# Mutating a nanobody against a plastocyanin/azurin family protein

The target is a copper binding plastocyanin/azurin family protein from Sphingobacteriaceae.

Target sequence: MSKLKIINWLLPTVLLFGWMVGGCSQKPQHTPIRVKVTLQQMQFTPSEIHVHVGDTVVFINKGIVIHDVTEENEKAWTSGPIPVGESFERVVQEDVKYYCSLHPVMKGKIITIRQ

Starting nanobody, numbered sequentially along the chain: QVQLQESGGGLVQAGGSLKLSCTASGLTDNIVWMGWFRQIARKKREFVASINLDDGRKNYLDSVKGRFIISRDDAKNTLYLQMNSLKPEDTAVYYCAALEKLPGGPVPGYPMYWGQGTQVTVSS

Backbone model:
């Protein structure tokens, strides 16, 4: 009377399926993106951005005069001069206040998003 | 007017050193900044190093800090870039540049002057 042994073969498969679902709980990963900031009309636009560490900020001079992007607190880094129509890229590592050292009224911020 | 001439480029092995020179003529009291850019093949020109002529502040690209030293000889109107511990990634055309600050108006003009460039090639 071997008809009952077939049922035992199917039960282990159902249990293995349940284990696979429980093991797939992963937090969403942020894929690095590129975020644009335009230098025009004596402004950084947008003047405040919220990005993740590892994202790239692309500063594009669409104005009529030369600009730069310089870290404001200690002047720890600068793009150097960015001619009209050119750009500067920086990978985000931390919160930053920056300005144009040629036109100091132009100010902007990078604010990092925590997980 | 403002003219910039680079020299001192060439071929060097990795780990070696070069000193670039930029001789300037026609400089005015309105020149406020001098520096170096480089163009790596198939890439945009990037800032390397600068001197602010008003206060002497120097700035460097992060990847060259501690290896490159910018300096100026005022008597000779010559800008220098001492490049140490050179890497193949430093292979580029190096340009001298200067900014003039034009007075007047609510938005100052900053004409930029460029040299012709000098090739630096770092072999493995």
């Amino acid at each position: 009377m071997s008809k009952l042994k077939i049922i035992n073969w199917l039960l282990p498969t159902v249990l293995l399926f349940g284990w696979m679902v429980g093991g797939c709980s992963q937090k969403p990963q942020h894929t690095p993106i590129r975020v644009k900031v335009t230098l025009q009309q004596m402004q950084f636009t947008p003047s405040e951005i919220h990005v993740h560490v590892g994202d790239t900020v692309v500063f594009i001079n669409k104005g009529i005069v030369i600009h730069d992007v310089t870290e404001e607190n200690e002047k720890a880094w600068t793009s150097g001069p960015i001619p009209v129509g050119e750009s500067f890229e920086r990978v985000v590592q931390e919160d930053v206040k920056y300005y144009c050292s040629l036109h100091p009224v132009m100010k902007g911020k990078i604010i990092t998003i925590r997980q | 007017q403002v003219q910039l001439q680079e020299s001192g480029g060439g071929l060097v092995q990795a780990g070696g050193s070069l000193k670039l020179s930029c001789t300037a003529s026609g400089l005015t009291d309105n020149i406020v900044w001098m520096g170096w850019f480089r163009q790596i093949a198939r890439k945009k020109r990037e800032f390397v190093a600068s001197i602010n002529l008003d206060d002497g502040r120097k700035n460097y690209l992060d990847s060259v800090k501690g290896r490159f030293i910018i300096s100026r000889d005022d008597a000779k109107n010559t800008l220098y870039l001492q490049m140490n511990s050179l890497k193949p990634e430093d292979t580029a055309v190096y340009y001298c540049a200067a900014l003039e600050k034009l007075p007047g108006g609510p938005v100052p003009g900053y004409p930029m002057y460029w040299g012709q460039g000098t090739q630096v090639t770092v072999s493995s």

All structures and mutation effects here are inferred from computational predictions rather than measured.

## Round 1: tryptophan 33 to phenylalanine, asparagine 59 to serine

There is reason to expect that these mutations together make binding much weaker. In the binder's CDR1, Trp33 rests on target Pro81, whereas the smaller phenylalanine meets target Leu102. In CDR2, Ser59 still touches target Thr78 but lacks asparagine's hydrogen bond to the target's Lys75 backbone. Either change could be responsible. The starting sequence remains the working design.

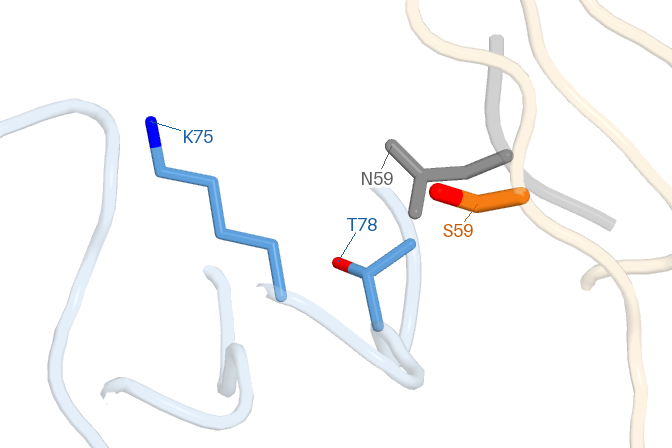
Asparagine 59 (gray) to serine (orange), with target Lys75 and Thr78 in blue. These views use one predicted model apiece and draw its polar contacts as dashes; the text counts only contacts that most of the models share.

## Round 2: arginine 57 to threonine

The Thr57 variant is predicted to be a compromised binder. Arginine's long side chain reaches from CDR2 to lie against target Lys75, while threonine makes no lasting contact, probably because it is too short. Arg57 stays.

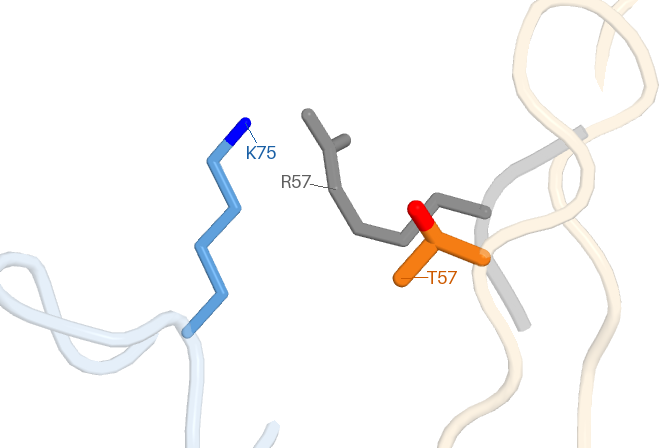
Arginine 57 to threonine, beside target Lys75.

## Round 3: leucine 99 to phenylalanine, valine 107 to alanine

For this double CDR3 variant, we'd expect binding to be much weaker than the working design's. Leu99 sits against a hydrophobic patch of target Ile66, Pro81 and Leu102, and Val107 touches target Met42. The variant cannot be placed reliably on the target. Crowding at 99 and lost packing at 107 are both plausible causes, and neither mutation is kept.

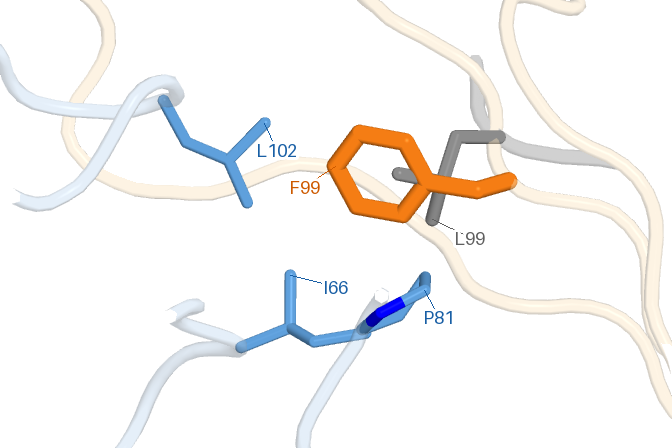
Leucine 99 to phenylalanine, with target Ile66, Pro81 and Leu102.

## Round 4: lysine 101 to arginine

Relative to the working design, Arg101 seems to leave predicted complex formation about the same. This CDR3 swap preserves the positive charge, and neither side chain consistently touches the target. Lys101 is retained.

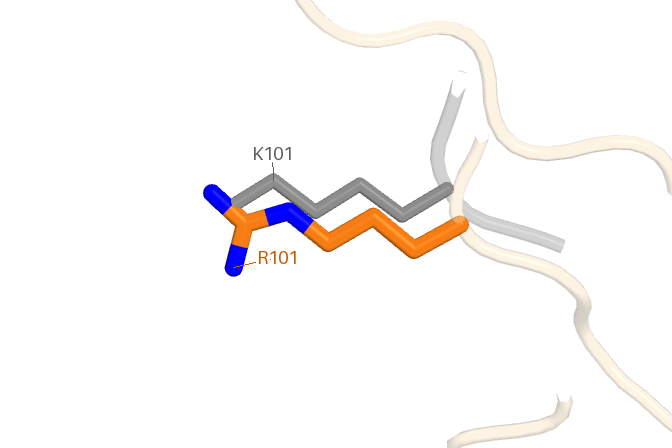
Lysine 101 to arginine, with no target residue close enough to draw.

## Round 5: tyrosine 110 to asparagine

Introducing Asn110 into the binder sharply lowers its predicted affinity. Tyr110 in CDR3 lies against target Ile66, Leu102 and His103 and hydrogen bonds to the Leu102 backbone. The variant's binding geometry is uncertain, but a small amide probably cannot cover the surface that the aromatic ring does. Tyr110 stays.

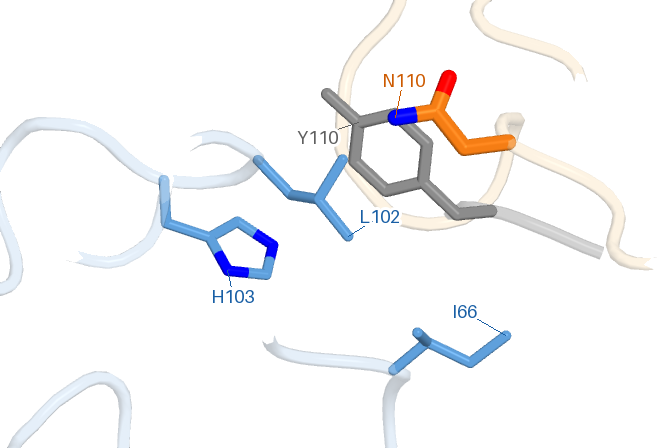
Tyrosine 110 to asparagine, with target Ile66, Leu102 and His103.

## Round 6: leucine 99 to tyrosine

There is reason to expect that Tyr99 makes binding much weaker. This mutation alone leaves the complex without a dependable arrangement. The target patch of Ile66, Pro81 and Leu102 may suit a compact aliphatic side chain better than a long ring with a polar tip. Leu99 remains.

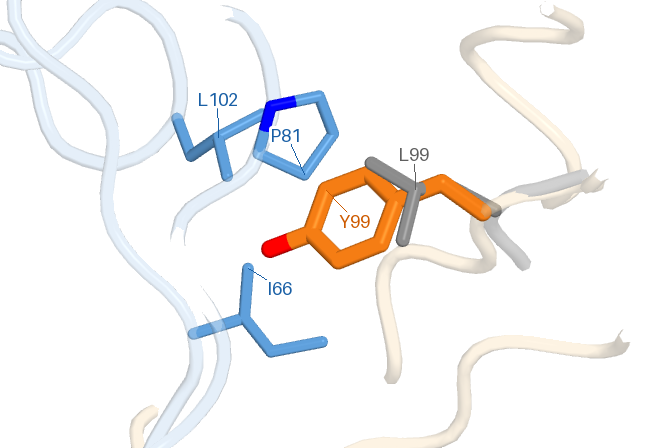
Leucine 99 to tyrosine, with target Ile66, Pro81 and Leu102.

## Round 7: asparagine 59 to tyrosine, valine 107 to isoleucine

This variant behaves as an improved binder in the prediction. Tyr59 gives up asparagine's hydrogen bond to the target's Lys75 backbone, but spreads across a target loop at Thr70, Lys75, Ala76, Trp77 and Thr78. Ile107, one carbon larger than valine, keeps target Met42 and also reaches Val65. Broader packing probably explains the gain, though its share at each position is unknown. Both mutations enter the working design.

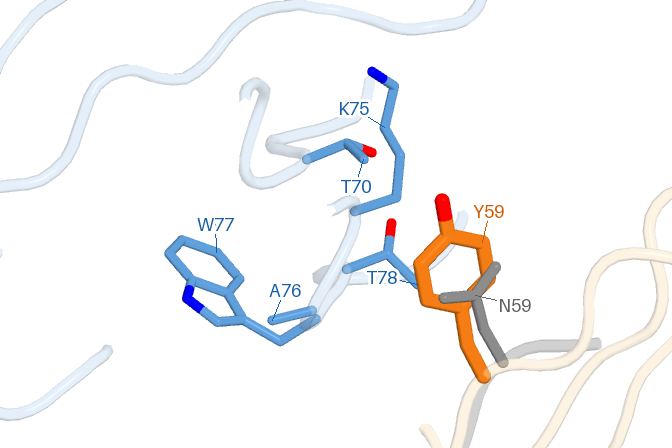
Asparagine 59 to tyrosine, with target Thr70 and Lys75 through Thr78.

## Round 8: methionine 34 to leucine

For the Leu34 variant, we'd expect binding on par with the working design's. Both side chains are hydrophobic, and neither engages the target steadily from this CDR1 position. Met34 stays.

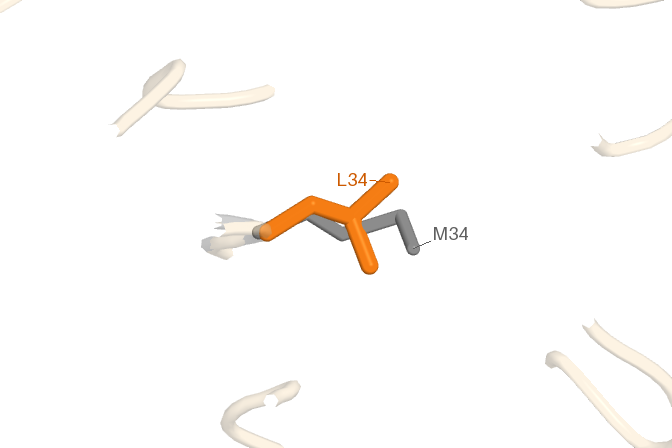
Methionine 34 to leucine, with no target residue near enough to show.

## Round 9: serine 50 to alanine, tyrosine 59 to serine

Relative to the working design, this CDR2 pair is predicted to strongly disfavor complex formation. Ser50 only grazes target Thr78, while Tyr59 covers the surrounding loop. No trustworthy pose emerges for the variant. Losing the ring is a likely cost, but losing the hydroxyl at 50 may matter too. Both mutations are dropped.

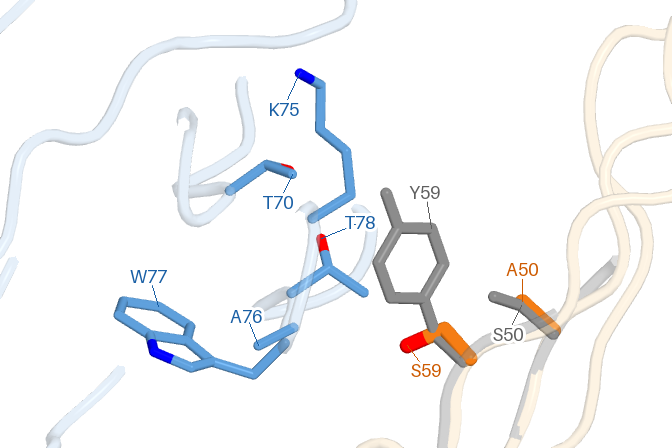
Tyrosine 59 to serine and serine 50 to alanine, overlaid on the earlier pose with target Thr70 and Lys75 through Thr78.

## Round 10: serine 50 to methionine, tyrosine 59 to arginine

Introducing Met50 and Arg59 greatly lowers the expected affinity. The new contacts cannot be assigned with confidence. Methionine adds bulk near target Thr78, and arginine replaces a flat ring with a flexible, positive side chain near target Lys75. Either could disturb the fit, and neither is kept.

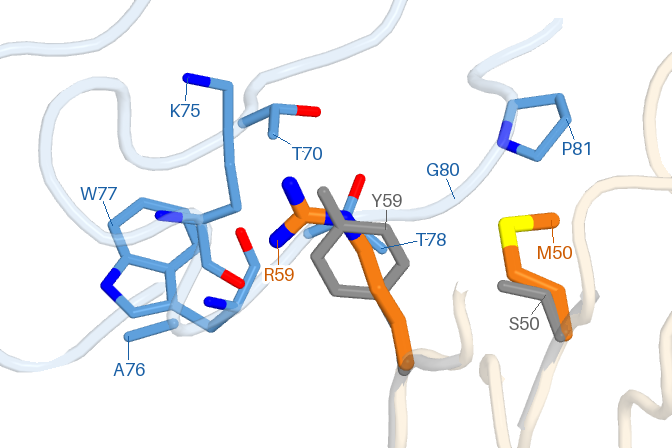
Tyrosine 59 to arginine and serine 50 to methionine, overlaid on the earlier pose with target residues including Lys75, Thr78 and Pro81.

## Round 11: tyrosine 59 to tryptophan, leucine 99 to phenylalanine

There is reason to expect that these mutations make binding much weaker. Both enlarge side chains that already meet the target, at its Lys75 loop and at Pro81 and Leu102, and no reliable placement results. Phe99 also appears in round 3, so the loss cannot be pinned on tryptophan. The working design is unchanged.

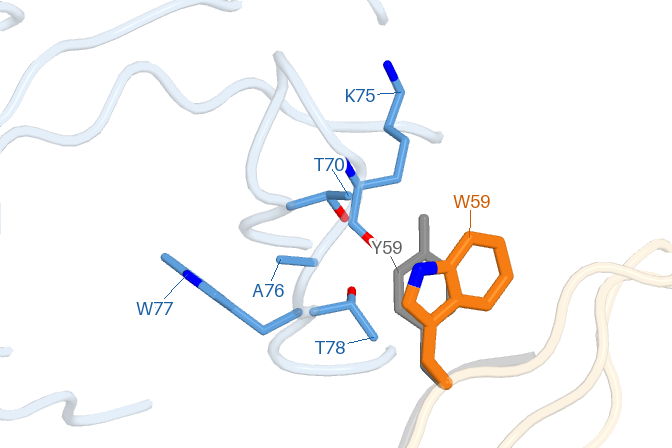
Tyrosine 59 to tryptophan, overlaid on the earlier pose with target Thr70 and Lys75 through Thr78.

## Round 12: serine 50 to valine

The Val50 variant is modelled as a severely compromised binder. Like serine, valine only brushes target Thr78, but other contacts shift. In the binder's framework, Phe37 leaves target Pro81, Phe47 leaves target Thr78, and Lys44 loses its hydrogen bond to target Ser87.

Binder Trp33 gains contact with Thr78, and binder Arg57 and Tyr59 form hydrogen bonds to the target backbone at Glu74 and Lys75, respectively. These gains apparently do not compensate: the branched side chain may alter how the whole nanobody sits. Ser50 stays.

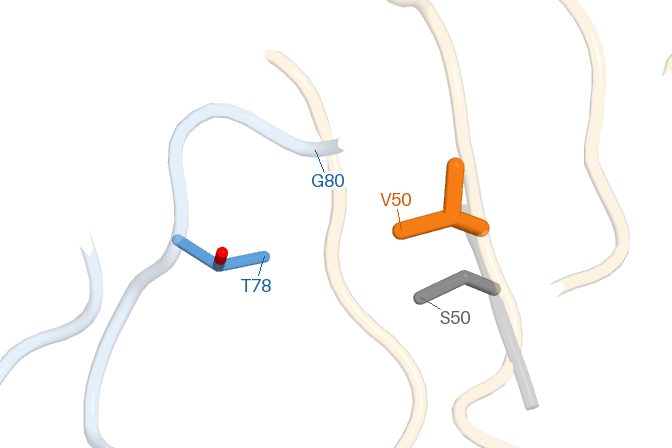
Serine 50 to valine, with target Thr78 and Gly80.

## Round 13: arginine 57 to tyrosine, isoleucine 107 to methionine

For this variant, we'd expect binding comparable to the working design's. Tyr57 still lies against target Lys75 and adds a hydrogen bond to its backbone. Met107 holds target Met42 but loses Val65. The changes may offset each other, or each may matter little. Neither is carried forward.

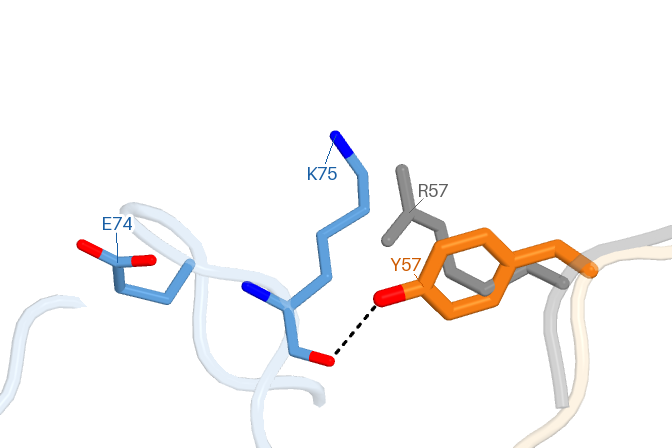
Arginine 57 to tyrosine, with target Glu74 and Lys75.

## Round 14: arginine 57 to asparagine, tyrosine 59 to asparagine

Relative to the working design, this pair seems to disfavor complex formation in the prediction. Asn57 hardly reaches target Lys75. Asn59 recovers its hydrogen bond to that residue's backbone, but its packing shrinks to target Thr78. This suggests that coverage of the loop is worth more than the bond. Arg57 and Tyr59 remain.

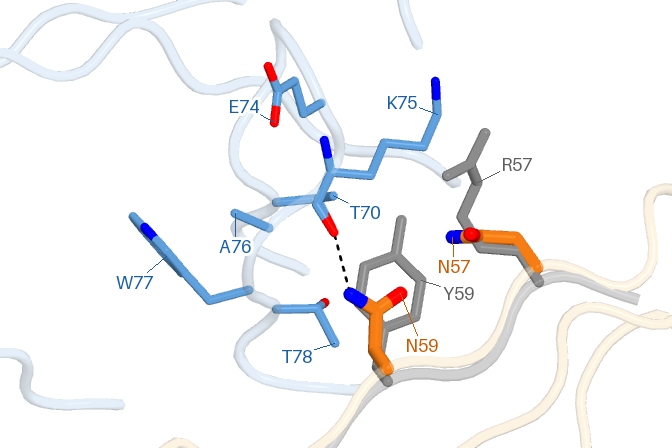
Tyrosine 59 to asparagine and arginine 57 to asparagine, with target Thr70 and Glu74 through Thr78.

## Round 15: tyrosine 59 to asparagine, proline 106 to aspartate

Introducing Asn59 and Asp106 steeply lowers the computed affinity. Of tyrosine's target contacts, Asn59 keeps only Thr78, this time without the backbone hydrogen bond. Position 106 has no stable target contact before or after, although removing proline could loosen CDR3. Both mutations are discarded.

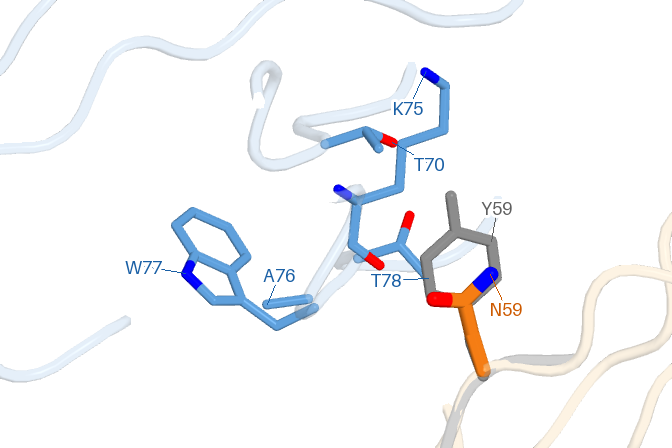
Tyrosine 59 to asparagine, with target Thr70 and Lys75 through Thr78.

## Round 16: leucine 99 to lysine

There is reason to expect that Lys99 makes binding far weaker. Leucine now rests on target Pro81 and Leu102, nonpolar side chains that offer a charged group no partner. The variant's pose is unresolved, but the cost of burying a charge is a reasonable explanation. Leu99 stays.

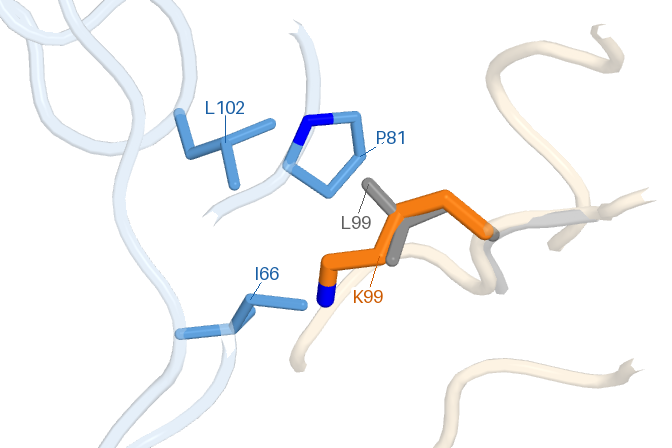
Leucine 99 to lysine, overlaid on the earlier pose with target Ile66, Pro81 and Leu102.

## Round 17: serine 50 to arginine

The Arg50 variant is predicted to be a much poorer binder. Serine's light touch on target Thr78 gives way to a complex with no well-defined geometry. Together with the valine result, this suggests little room for a larger side chain. Ser50 is retained.

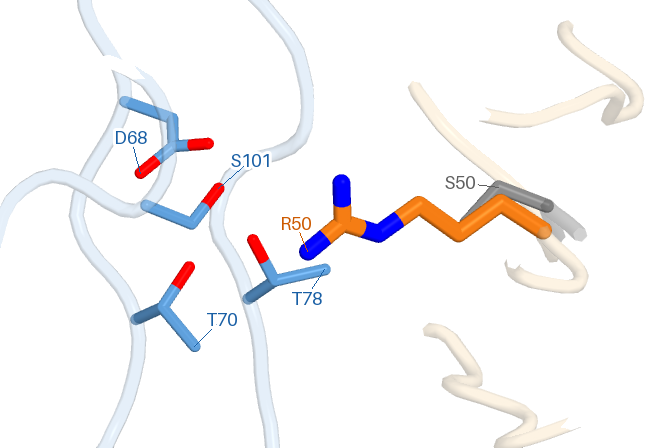
Serine 50 to arginine, with target Asp68, Thr70, Thr78 and Ser101.

## Round 18: proline 111 to isoleucine

For the Ile111 variant, we'd expect binding to be stronger than the working design's. Proline makes no persistent target contact and isoleucine only skims target Ile66, so direct packing explains little. Elsewhere in CDR3, Pro108 now settles against target His103, while binder Met112 loses contact with Ile66. Releasing proline's backbone constraint may let the loop seat better. Ile111 joins the working design.

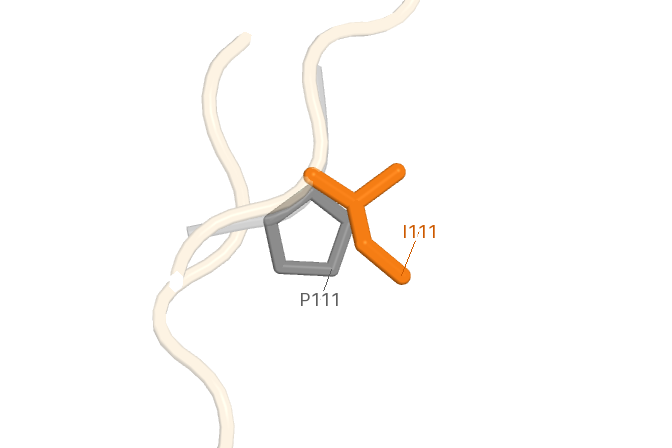
Proline 111 to isoleucine, with no target residue close enough to draw.

## Round 19: leucine 99 to asparagine, isoleucine 107 to phenylalanine

Relative to the working design, these mutations are predicted to strongly disfavor complex formation. A polar amide replaces the leucine on target Pro81 and Leu102, and a bulky ring replaces the isoleucine on target Met42. The variant cannot be positioned confidently, and the effects cannot be separated. Neither mutation is kept.

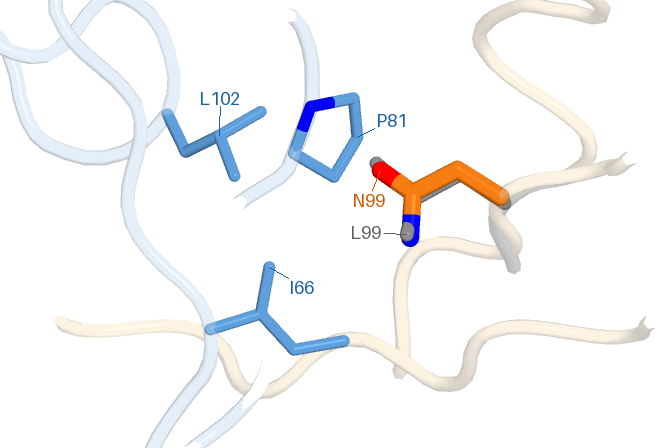
Leucine 99 to asparagine, with target Ile66, Pro81 and Leu102.

## The final design

The best design combines asparagine 59 to tyrosine, valine 107 to isoleucine and proline 111 to isoleucine. It is predicted to bind far better than the starting nanobody, with a confidently modelled interface.

Final sequence: QVQLQESGGGLVQAGGSLKLSCTASGLTDNIVWMGWFRQIARKKREFVASINLDDGRKYYLDSVKGRFIISRDDAKNTLYLQMNSLKPEDTAVYYCAALEKLPGGPIPGYIMYWGQGTQVTVSS

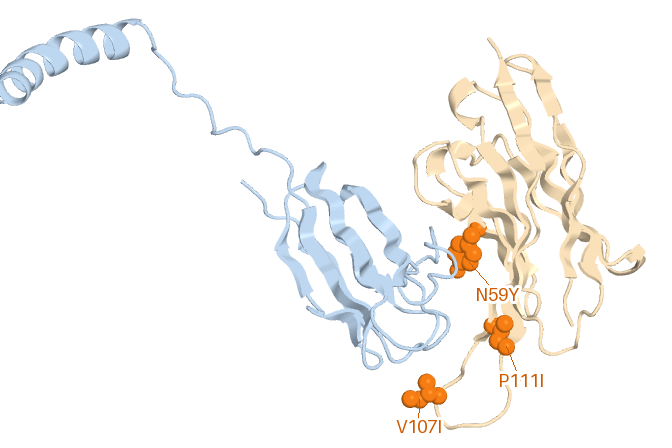
The final complex, with the target pale blue, the binder pale orange and the mutated side chains as orange spheres.

## What this target wants from a binder

The predictions favor fitted, largely nonpolar packing from CDR3. Leu99 meets target Pro81 and Leu102, while Tyr110 supplies a ring against target Leu102 and His103 and a hydrogen bond to the backbone. A hydrophobic residue at 107 meets target Met42, and isoleucine is preferred to proline at 111, perhaps because it helps Pro108 reach the target.

On the target loop around Lys75 and Thr78, the predictions favor broad coverage from CDR2: a long side chain at 57 and tyrosine at 59, although 59 is never mutated alone. Binder Trp33, Phe37 and Met112 also gather on target Pro81. The unvaried framework adds Phe47 along target Thr78 to Gly80, a hydrogen bond from Lys44 to target Ser87, and a salt bridge from Asp62 to target Arg90.

The predictions argue against aromatic or charged replacements for Leu99, small polar residues at 57, 59 or 110, and added bulk at Ser50, even though that serine scarcely touches the target.